The starting design is a helical minibinder of 69 residues, set against a bacterial GDP-mannose pyrophosphatase.

Target sequence: MDLQESCIESSVVYEGCLLHVKKDRVRLPDGSDSVREYITHPGAVAVLALNDNGNLIMERQYRYGPRREFFEIPAGKIDHGEDTLITGQRELLEETGYVAREWQHLATTWPCIGYADERIEYYLARGLTQQVQTLDEGEFLEVFELSLTDALEWIRVGKINDSKTIIGIFWLEKHLANWHC

Starting design: SLREFFEKNPEILEQSKEGLKKYSPEAKQFSLSTFVEYESVELLRALKKRPKFRKIFEALPELLEFLAQ

In silico complex, binder last:
Amino acid sequence: MDLQESCIESSVVYEGCLLHVKKDRVRLPDGSDSVREYITHPGAVAVLALNDNGNLIMERQYRYGPRREFFEIPAGKIDHGEDTLITGQRELLEETGYVAREWQHLATTWPCIGYADERIEYYLARGLTQQVQTLDEGEFLEVFELSLTDALEWIRVGKINDSKTIIGIFWLEKHLANWHC
Amino acid sequence: SLREFFEKNPEILEQSKEGLKKYSPEAKQFSLSTFVEYESVELLRALKKRPKFRKIFEALPELLEFLAQ
Repeated sequence: MDLQESCIESSVVYEGCLLHVKKDRVRLPDGSDSVREYITHPGAVAVLALNDNGNLIMERQYRYGPRREFFEIPAGKIDHGEDTLITGQRELLEETGYVAREWQHLATTWPCIGYADERIEYYLARGLTQQVQTLDEGEFLEVFELSLTDALEWIRVGKINDSKTIIGIFWLEKHLANWHC
Repeated sequence: SLREFFEKNPEILEQSKEGLKKYSPEAKQFSLSTFVEYESVELLRALKKRPKFRKIFEALPELLEFLAQ
């Protein structure tokens, strides 16, 4: 059975500074009609920035939606037409002040497939050199270092509970253990 | 390449360092040599598009001309 659904009619129902919400009438695989509401998103890049001491560059940031602070890996939205590697390099520099010499793509995920098309591209970055942090106006965060061992412990005890950060750290752990060979 | 540009134009690298010292205090922390070492031309082009990096790039007029090519 082909499970594809096809668009019959599509409407923009909200267009904000961040959220772009659509409502489609669709044809289901059994030939009946239904409605799909979803959020379109440009996608994002998340960076596992590992320094020569084996520590991850981490951020502490307040997230208004859940109204709490999170410990996160650096991440940011892909600008229109921007290559995802360049997004990772730019966001790492902007948020942490670091430039990295070596870059490797780790994974692509879709964090919210039930209601959004956002994807997150994960990169490992190494060979870090300090430059100047340049945050957006109205953006506040604190940069800190965390060993991989401590990051894993913080996940275990629930101190790290941002999903992209957990996924990135776990993927890094597997990558460093050469799970493919 | 960025490396080749500064190898062919060593006076421009020195002029850029002096421009950073004179133009903007926040630009003093910007290490152009790091970007040269990493061959980060595309990153520099991406940063050039960001308004928040304008003051740094205003201190680097010869680099701006290179990146515009």

All structures and binding effects described here are computed, and none has been measured.

In the binder's helix 4, Thr34, Phe35 and Tyr38 gather around target Val99. From helix 5, Glu42, Leu43 and Leu47 lie along the target helix that carries Ile86, Gln89, Arg90 and Leu93. Binder Arg50 forms salt bridges with target Asp79, Glu94 and Asp136, while binder Lys52 and Phe53 rest on target Glu94 and Thr134. Each round makes changes to the parent, the best design so far.

## Round 1

What happens when the binder's Ser24 changes to Val, Thr34 to Lys and Arg50 to Lys?

Prediction: The combination is predicted to be strongly deleterious. In the parent, Ser24 has no steady contact, Arg50 makes its salt bridges, and Thr34 touches target Val99 and Thr129 and hydrogen-bonds to Gln131. The variant cannot be placed reliably on the target. A long, charged lysine may fit poorly at position 34, though no change is tested alone.

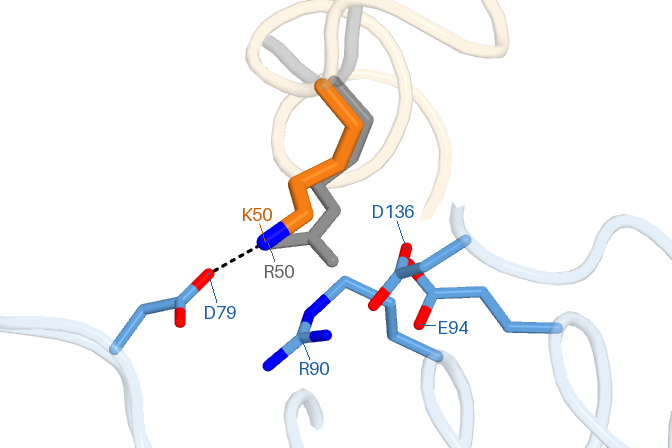
Arg50 to Lys, with the old side chain gray, the new one orange, and target Asp79, Arg90, Glu94 and Asp136 blue. In every panel, a dashed line is a polar contact in that particular model; a bond that most other predictions lack is treated as absent in the text.

## Round 2

How does the binder fare with Ser31 to Leu, Tyr38 to Asp and Arg50 to Asn?

Prediction: Together, these are predicted to be strongly deleterious, and no dependable binding mode emerges. The parent's Ser31 has a backbone hydrogen bond to target Gln131. Its Tyr38 covers target Val99, Ala100 and Arg101 and hydrogen-bonds to Thr129 and the Gly127 backbone. Aspartate lacks that broad ring and asparagine lacks Arg50's charge, so either loss could contribute.

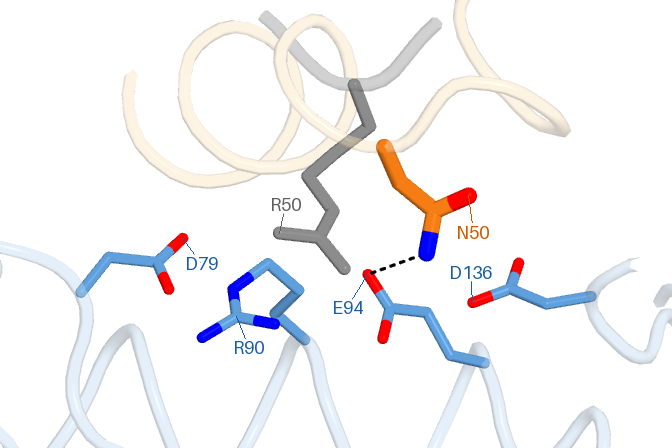
Arg50 to Asn beside target Asp79, Arg90, Glu94 and Asp136.

## Round 3

Does changing Leu64 to Gln, in the binder's helix 7, make a difference?

Prediction: This change is predicted to be neutral. Neither side chain makes steady contact with the target, which may be why a polar residue can replace a hydrophobic one. The parent stays.

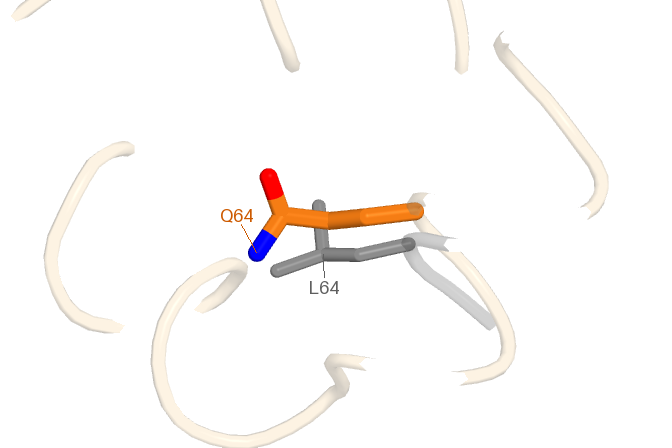
Leu64 to Gln, with no target residue near enough to draw.

## Round 4

What about Lys8 to Asn, Ser16 to Asp and Lys28 to Phe, in binder helices 1, 2 and 3?

Prediction: The set is predicted to be deleterious. None of these positions touches the target steadily before or after, so the contacts do not explain the result.

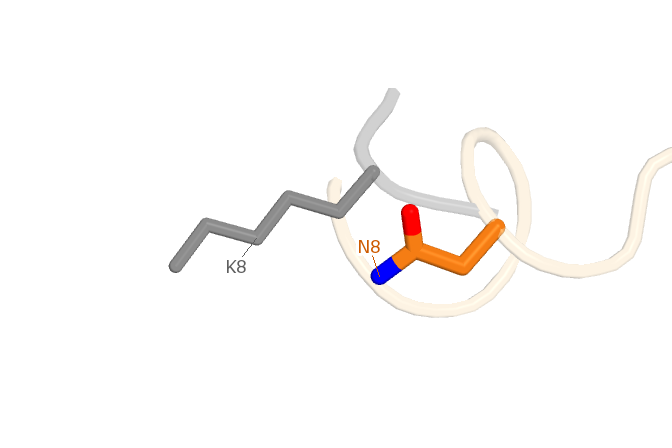
Lys8 to Asn, with no target residue within drawing range.

## Round 5

What follows from changing Phe35 to Leu in the binder's helix 4?

Prediction: Leucine here is predicted to be strongly deleterious. Phenylalanine sits against target Val99, whereas leucine only grazes it, and a new contact between binder Leu47 and target Arg90 does not compensate. Both side chains are hydrophobic, so the ring's size and shape probably matter.

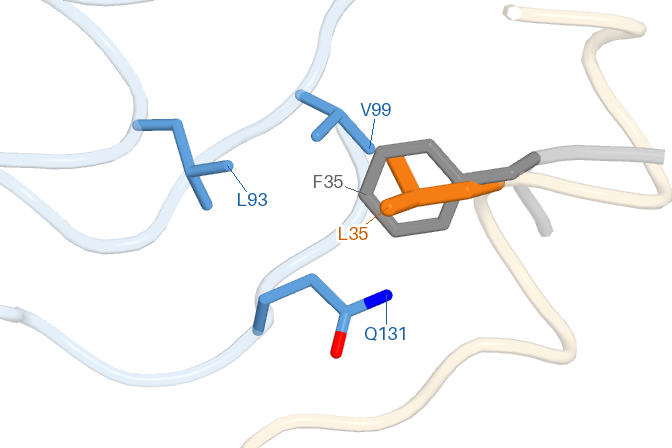
Phe35 to Leu near target Leu93, Val99 and Gln131.

## Round 6

How does the binder respond to Phe30 to Ser, Leu47 to Met and Phe53 to Gly?

Prediction: The effect is predicted to be strongly deleterious, with the binder's position left uncertain. In the parent, Phe30 brushes target Gln131 and Val132, Leu47 meets target Leu93, and Phe53 lies on target Glu94 and Thr134. Removing two rings and putting flexible glycine into helix 6 could weaken both interface and fold.

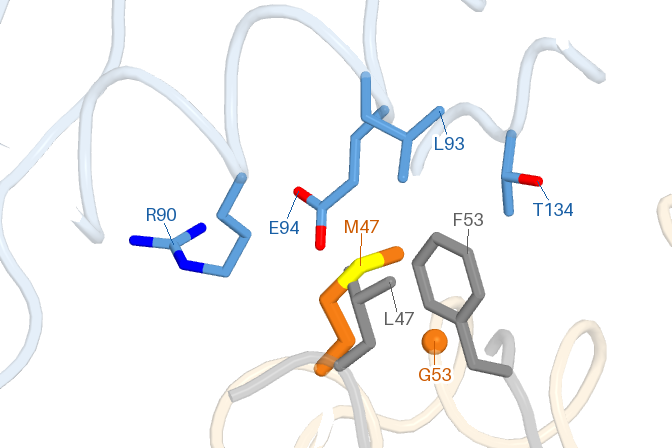
Leu47 to Met and Phe53 to Gly, with target Arg90, Leu93, Glu94 and Thr134.

## Round 7

What comes of Ser24 to Val, Glu39 to Phe and Arg50 to Lys, all in binder loops?

Prediction: This combination is predicted to be strongly beneficial, and all three changes pass into the new parent. Ser24 and Glu39 have no steady contacts, but Val24 and Phe39 both reach target Val99, and Val24 also meets target Thr129. Lys50 keeps only the salt bridge to target Asp79, while lying against Arg90 and Glu94.

The binder also shifts. Its Pro25 replaces Gln29 on target Val132, and its Glu26 meets target Thr129 and the Gln130 backbone. Binder Ser31 loses its hydrogen bond, and Thr34 leaves target Val99.

Extra hydrophobic cover over target Val99 is a plausible source of the gain. Round 1 shares two of these changes, so the contrast lies in gaining Phe39, avoiding Lys34, or both.

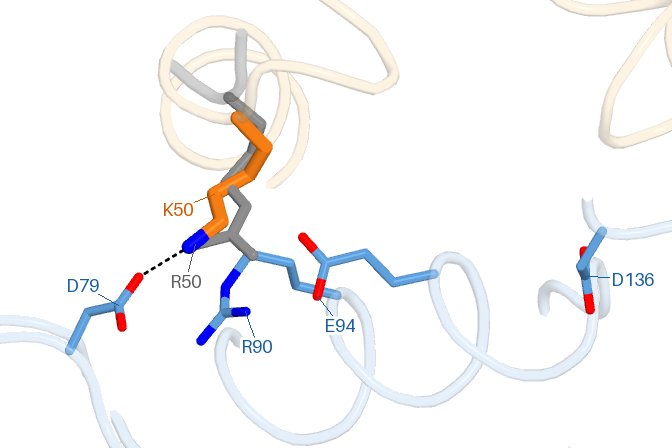
Arg50 to Lys among target Asp79, Arg90, Glu94 and Asp136.

## Round 8

On this parent, what do Val24 to His, Glu37 to Tyr and Leu47 to Met do?

Prediction: They are predicted to be strongly deleterious, giving no trustworthy complex. The parent's Val24 touches target Val99 and Thr129, its Glu37 forms a salt bridge with target Arg101, and its Leu47 meets target Leu93. Polar histidine on a hydrophobic spot and the loss of a charge pair are both possible causes.

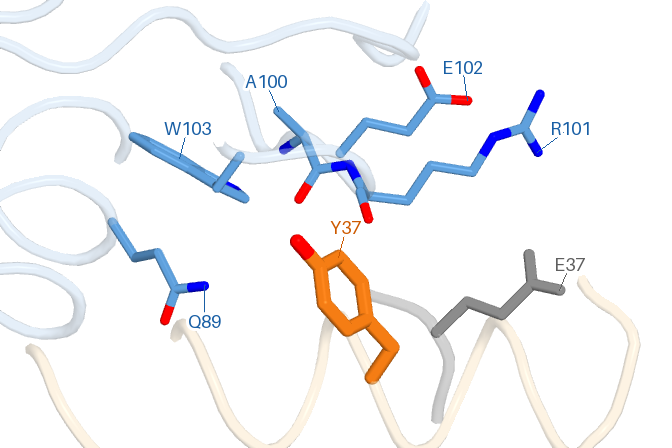
Glu37 to Tyr, overlaid on the parent's pose, with target Gln89, Ala100, Arg101, Glu102 and Trp103.

## Round 9

What is the effect of Ala46 to Leu in the binder's helix 5?

Prediction: It is predicted to be strongly deleterious. Alanine lightly touches target Glu82, Ile86 and Arg90, and with leucine the binder has no clear placement. The gap there may be too narrow for a larger side chain.

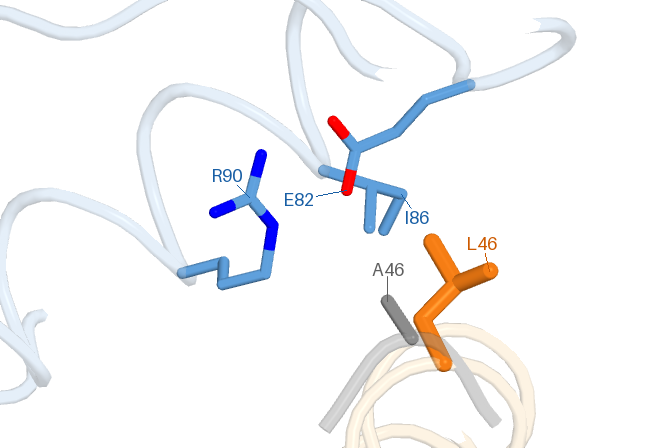
Ala46 to Leu beside target Glu82, Ile86 and Arg90.

## Round 10

How does the binder's Glu37 to Tyr change behave by itself?

Prediction: Alone, it is predicted to be strongly deleterious, and the docking is again uncertain. Glutamate lies against target Arg101 and pairs with its positive charge. Tyrosine is uncharged and bulkier, and either property could be responsible. This change could be enough to explain round 8, although that does not clear the other two.

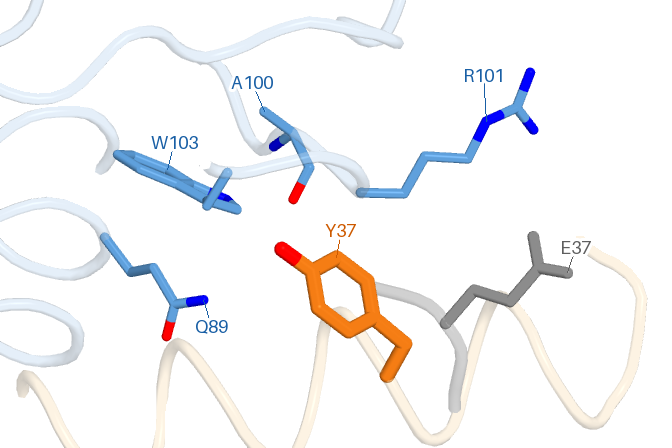
Glu37 to Tyr, overlaid on the parent's pose, with target Gln89, Ala100, Arg101 and Trp103.

## Round 11

What if the binder takes Ser40 to Tyr, Leu43 to Glu and Lys50 to His?

Prediction: The trio is predicted to be strongly deleterious, and no reliable arrangement is found. The parent's Ser40 skims target Ile86 and Gln89, its Leu43 rests on target Gln89 and Arg90, and its Lys50 pairs with target Asp79. Crowding at position 40, lost hydrophobic packing at 43 and a mostly uncharged histidine at 50 might each play a part.

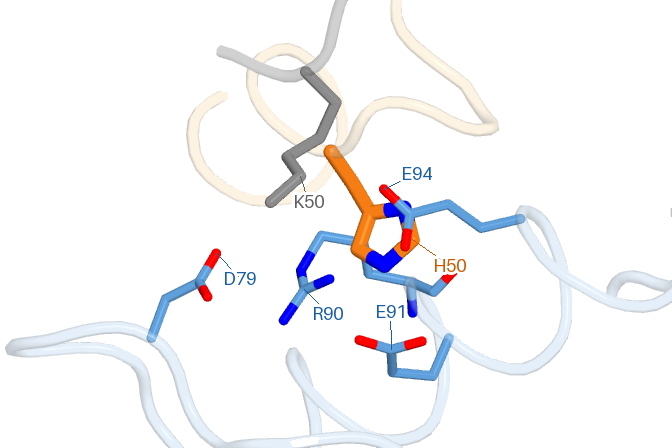
Lys50 to His, overlaid on the parent's pose, with target Asp79, Arg90, Glu91 and Glu94.

## Round 12

Does Phe30 to Trp, in a binder loop, alter the outcome?

Prediction: Tryptophan is predicted to be beneficial, and this variant becomes the parent. Both rings lie against target Thr129. The larger one may cover it more fully or steady the loop, but no new contact accounts for the gain.

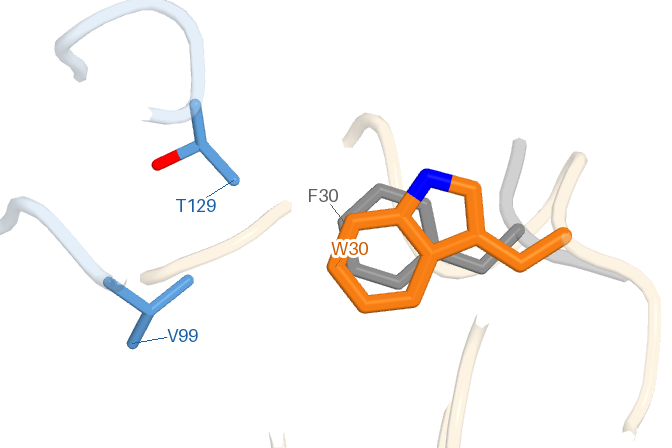
Phe30 to Trp near target Val99 and Thr129.

## Round 13

What does Tyr38 to Trp do in the binder's helix 4?

Prediction: This change is predicted to be strongly deleterious. Tyrosine fits against target Val99, Ala100, Arg101 and Thr129 and hydrogen-bonds to the Gly127 backbone, while the variant has no convincing fit. Tryptophan is wider and lacks the hydroxyl, so it probably cannot reproduce that arrangement.

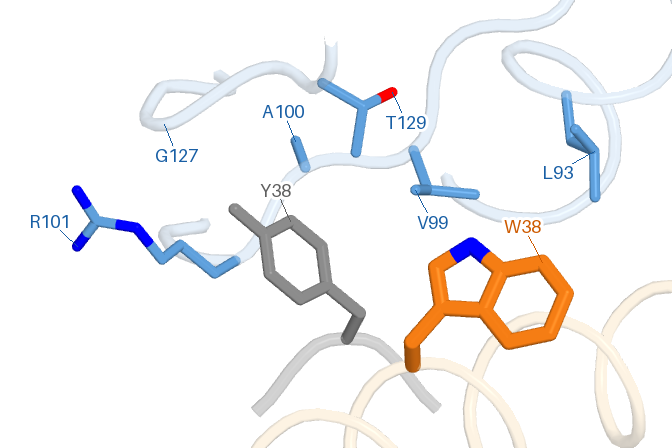
Tyr38 to Trp, overlaid on the parent's pose, with target Leu93, Val99, Ala100, Arg101, Gly127 and Thr129.

## Round 14

How do Glu26 to Gln, Leu47 to Lys and Lys52 to Asn affect the binder?

Prediction: Jointly they are predicted to be strongly deleterious, leaving the complex ill defined. The parent's Glu26 hydrogen-bonds to the target's Gln130 backbone, and its Leu47 touches target Arg90 and Leu93. Its Lys52 pairs with target Glu139 and bonds to the backbones of Glu94 and Thr134. Lysine at 47 may be repelled by target Arg90, and asparagine at 52 loses both reach and charge.

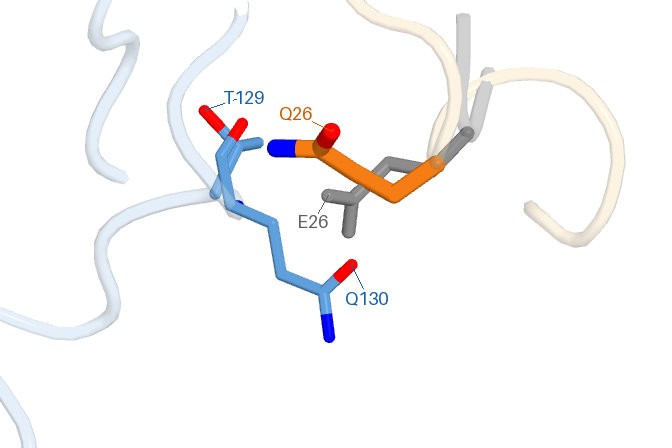
Glu26 to Gln, overlaid on the parent's pose, with target Thr129 and Gln130.

## Round 15

Where do Val24 to Gly, Tyr38 to Val and Pro61 to Ser leave the binder?

Prediction: The result is predicted to be strongly deleterious, with no secure placement. The parent's Pro61 has no steady target contact, but its Val24 and Tyr38 both touch target Val99. Shrinking them likely uncovers that patch, and valine cannot make tyrosine's side-chain hydrogen bond.

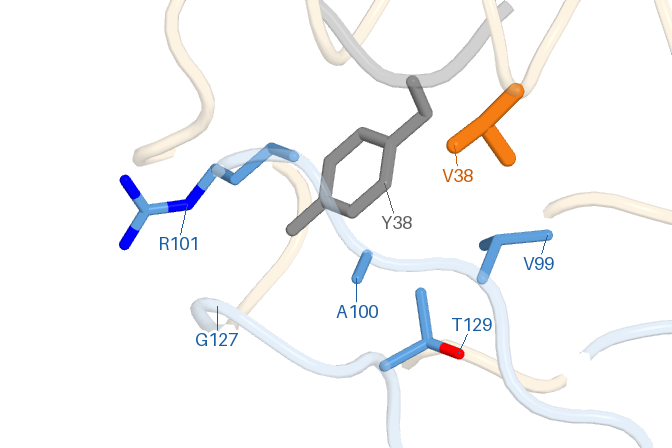
Tyr38 to Val, overlaid on the parent's pose, with target Val99, Ala100, Arg101, Gly127 and Thr129.

## Round 16

What happens with Val36 to Leu in the binder's helix 4?

Prediction: The swap is predicted to be neutral and is not carried forward. Neither residue steadily contacts the target. Binder Lys52 stops touching target Asp136, apparently at little cost.

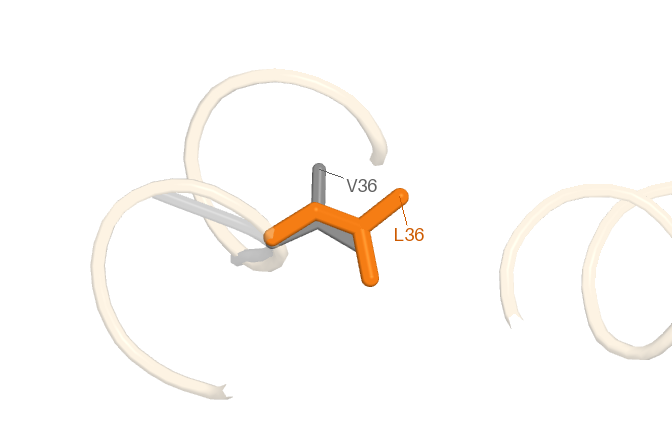
Val36 to Leu, with no target residue close enough to show.

## Round 17

How does Tyr23 to Asn, in the binder's helix 2, turn out?

Prediction: Asparagine is predicted to be strongly deleterious. Tyrosine leans on target Thr134, and without it the binder's position is in doubt. A short amide probably cannot supply the ring's packing surface.

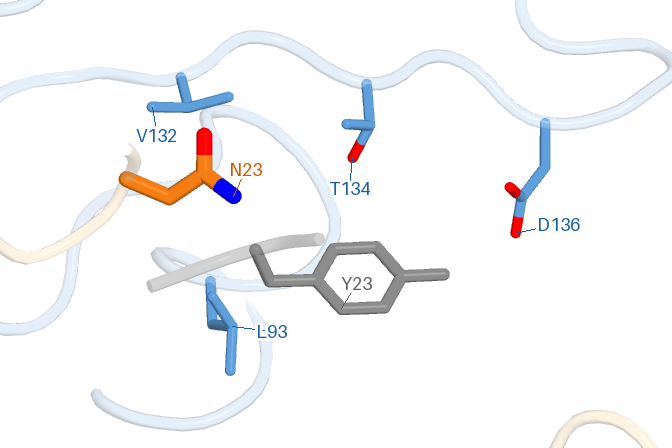
Tyr23 to Asn, overlaid on the parent's pose, with target Leu93, Val132, Thr134 and Asp136.

## Round 18

What results from changing the binder's Tyr38 to Arg?

Prediction: Arginine is predicted to be strongly deleterious, yielding no credible binding mode. It removes the ring that covers target Val99 and would bring a positive charge near target Arg101. Since variants with Asp, Trp and Val here also fare poorly, the site seems to favor tyrosine's particular shape and hydroxyl.

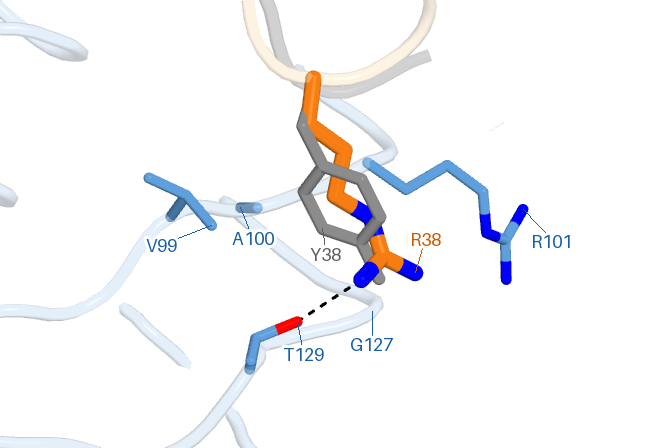
Tyr38 to Arg with target Val99, Ala100, Arg101, Gly127 and Thr129.

## The final design

The best design comes from round 12 and carries Ser24 to Val, Phe30 to Trp, Glu39 to Phe and Arg50 to Lys. Together these are predicted to be strongly beneficial relative to the start, and the interface is modelled with confidence.

Final sequence: SLREFFEKNPEILEQSKEGLKKYVPEAKQWSLSTFVEYFSVELLRALKKKPKFRKIFEALPELLEFLAQ

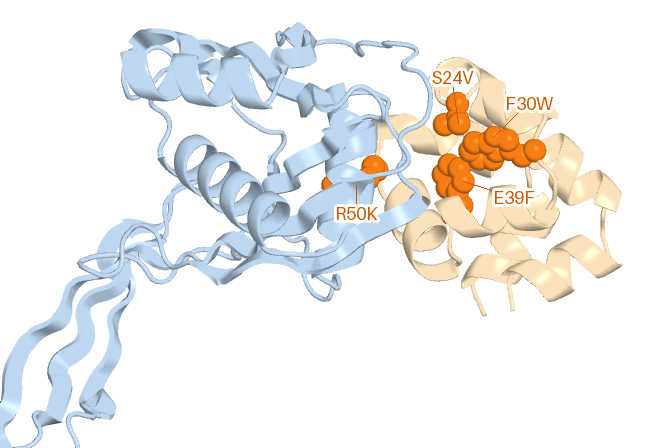
The final complex, with the target pale blue, the binder pale orange and the side chains that differ from the start as orange spheres.

## What this target wants

The predictions favor hydrophobic and aromatic cover around target Val99 and Thr129. Binder Tyr38 is central, combining ring packing with a hydrogen bond to the target backbone, and is joined by Val24, Trp30 and Phe39. They also favor keeping the rings of binder Phe35 and Tyr23, and an acidic Glu37 beside target Arg101.

Along the target helix, the favored binder has a small residue at 46 and leucines at 43 and 47. Beyond it, lysines at 50 and 52 reach target Asp79 and Glu139, and binder Phe53 covers target Leu93 and Glu94. Of these positions, only 46 is tested alone.

The predictions argue against replacing binder Tyr38, trimming the interface rings, adding bulk at 46 or trading the acid at 37 for a ring, and more tentatively against putting charges in place of the contact leucines. Changes away from the interface bring no predicted gain.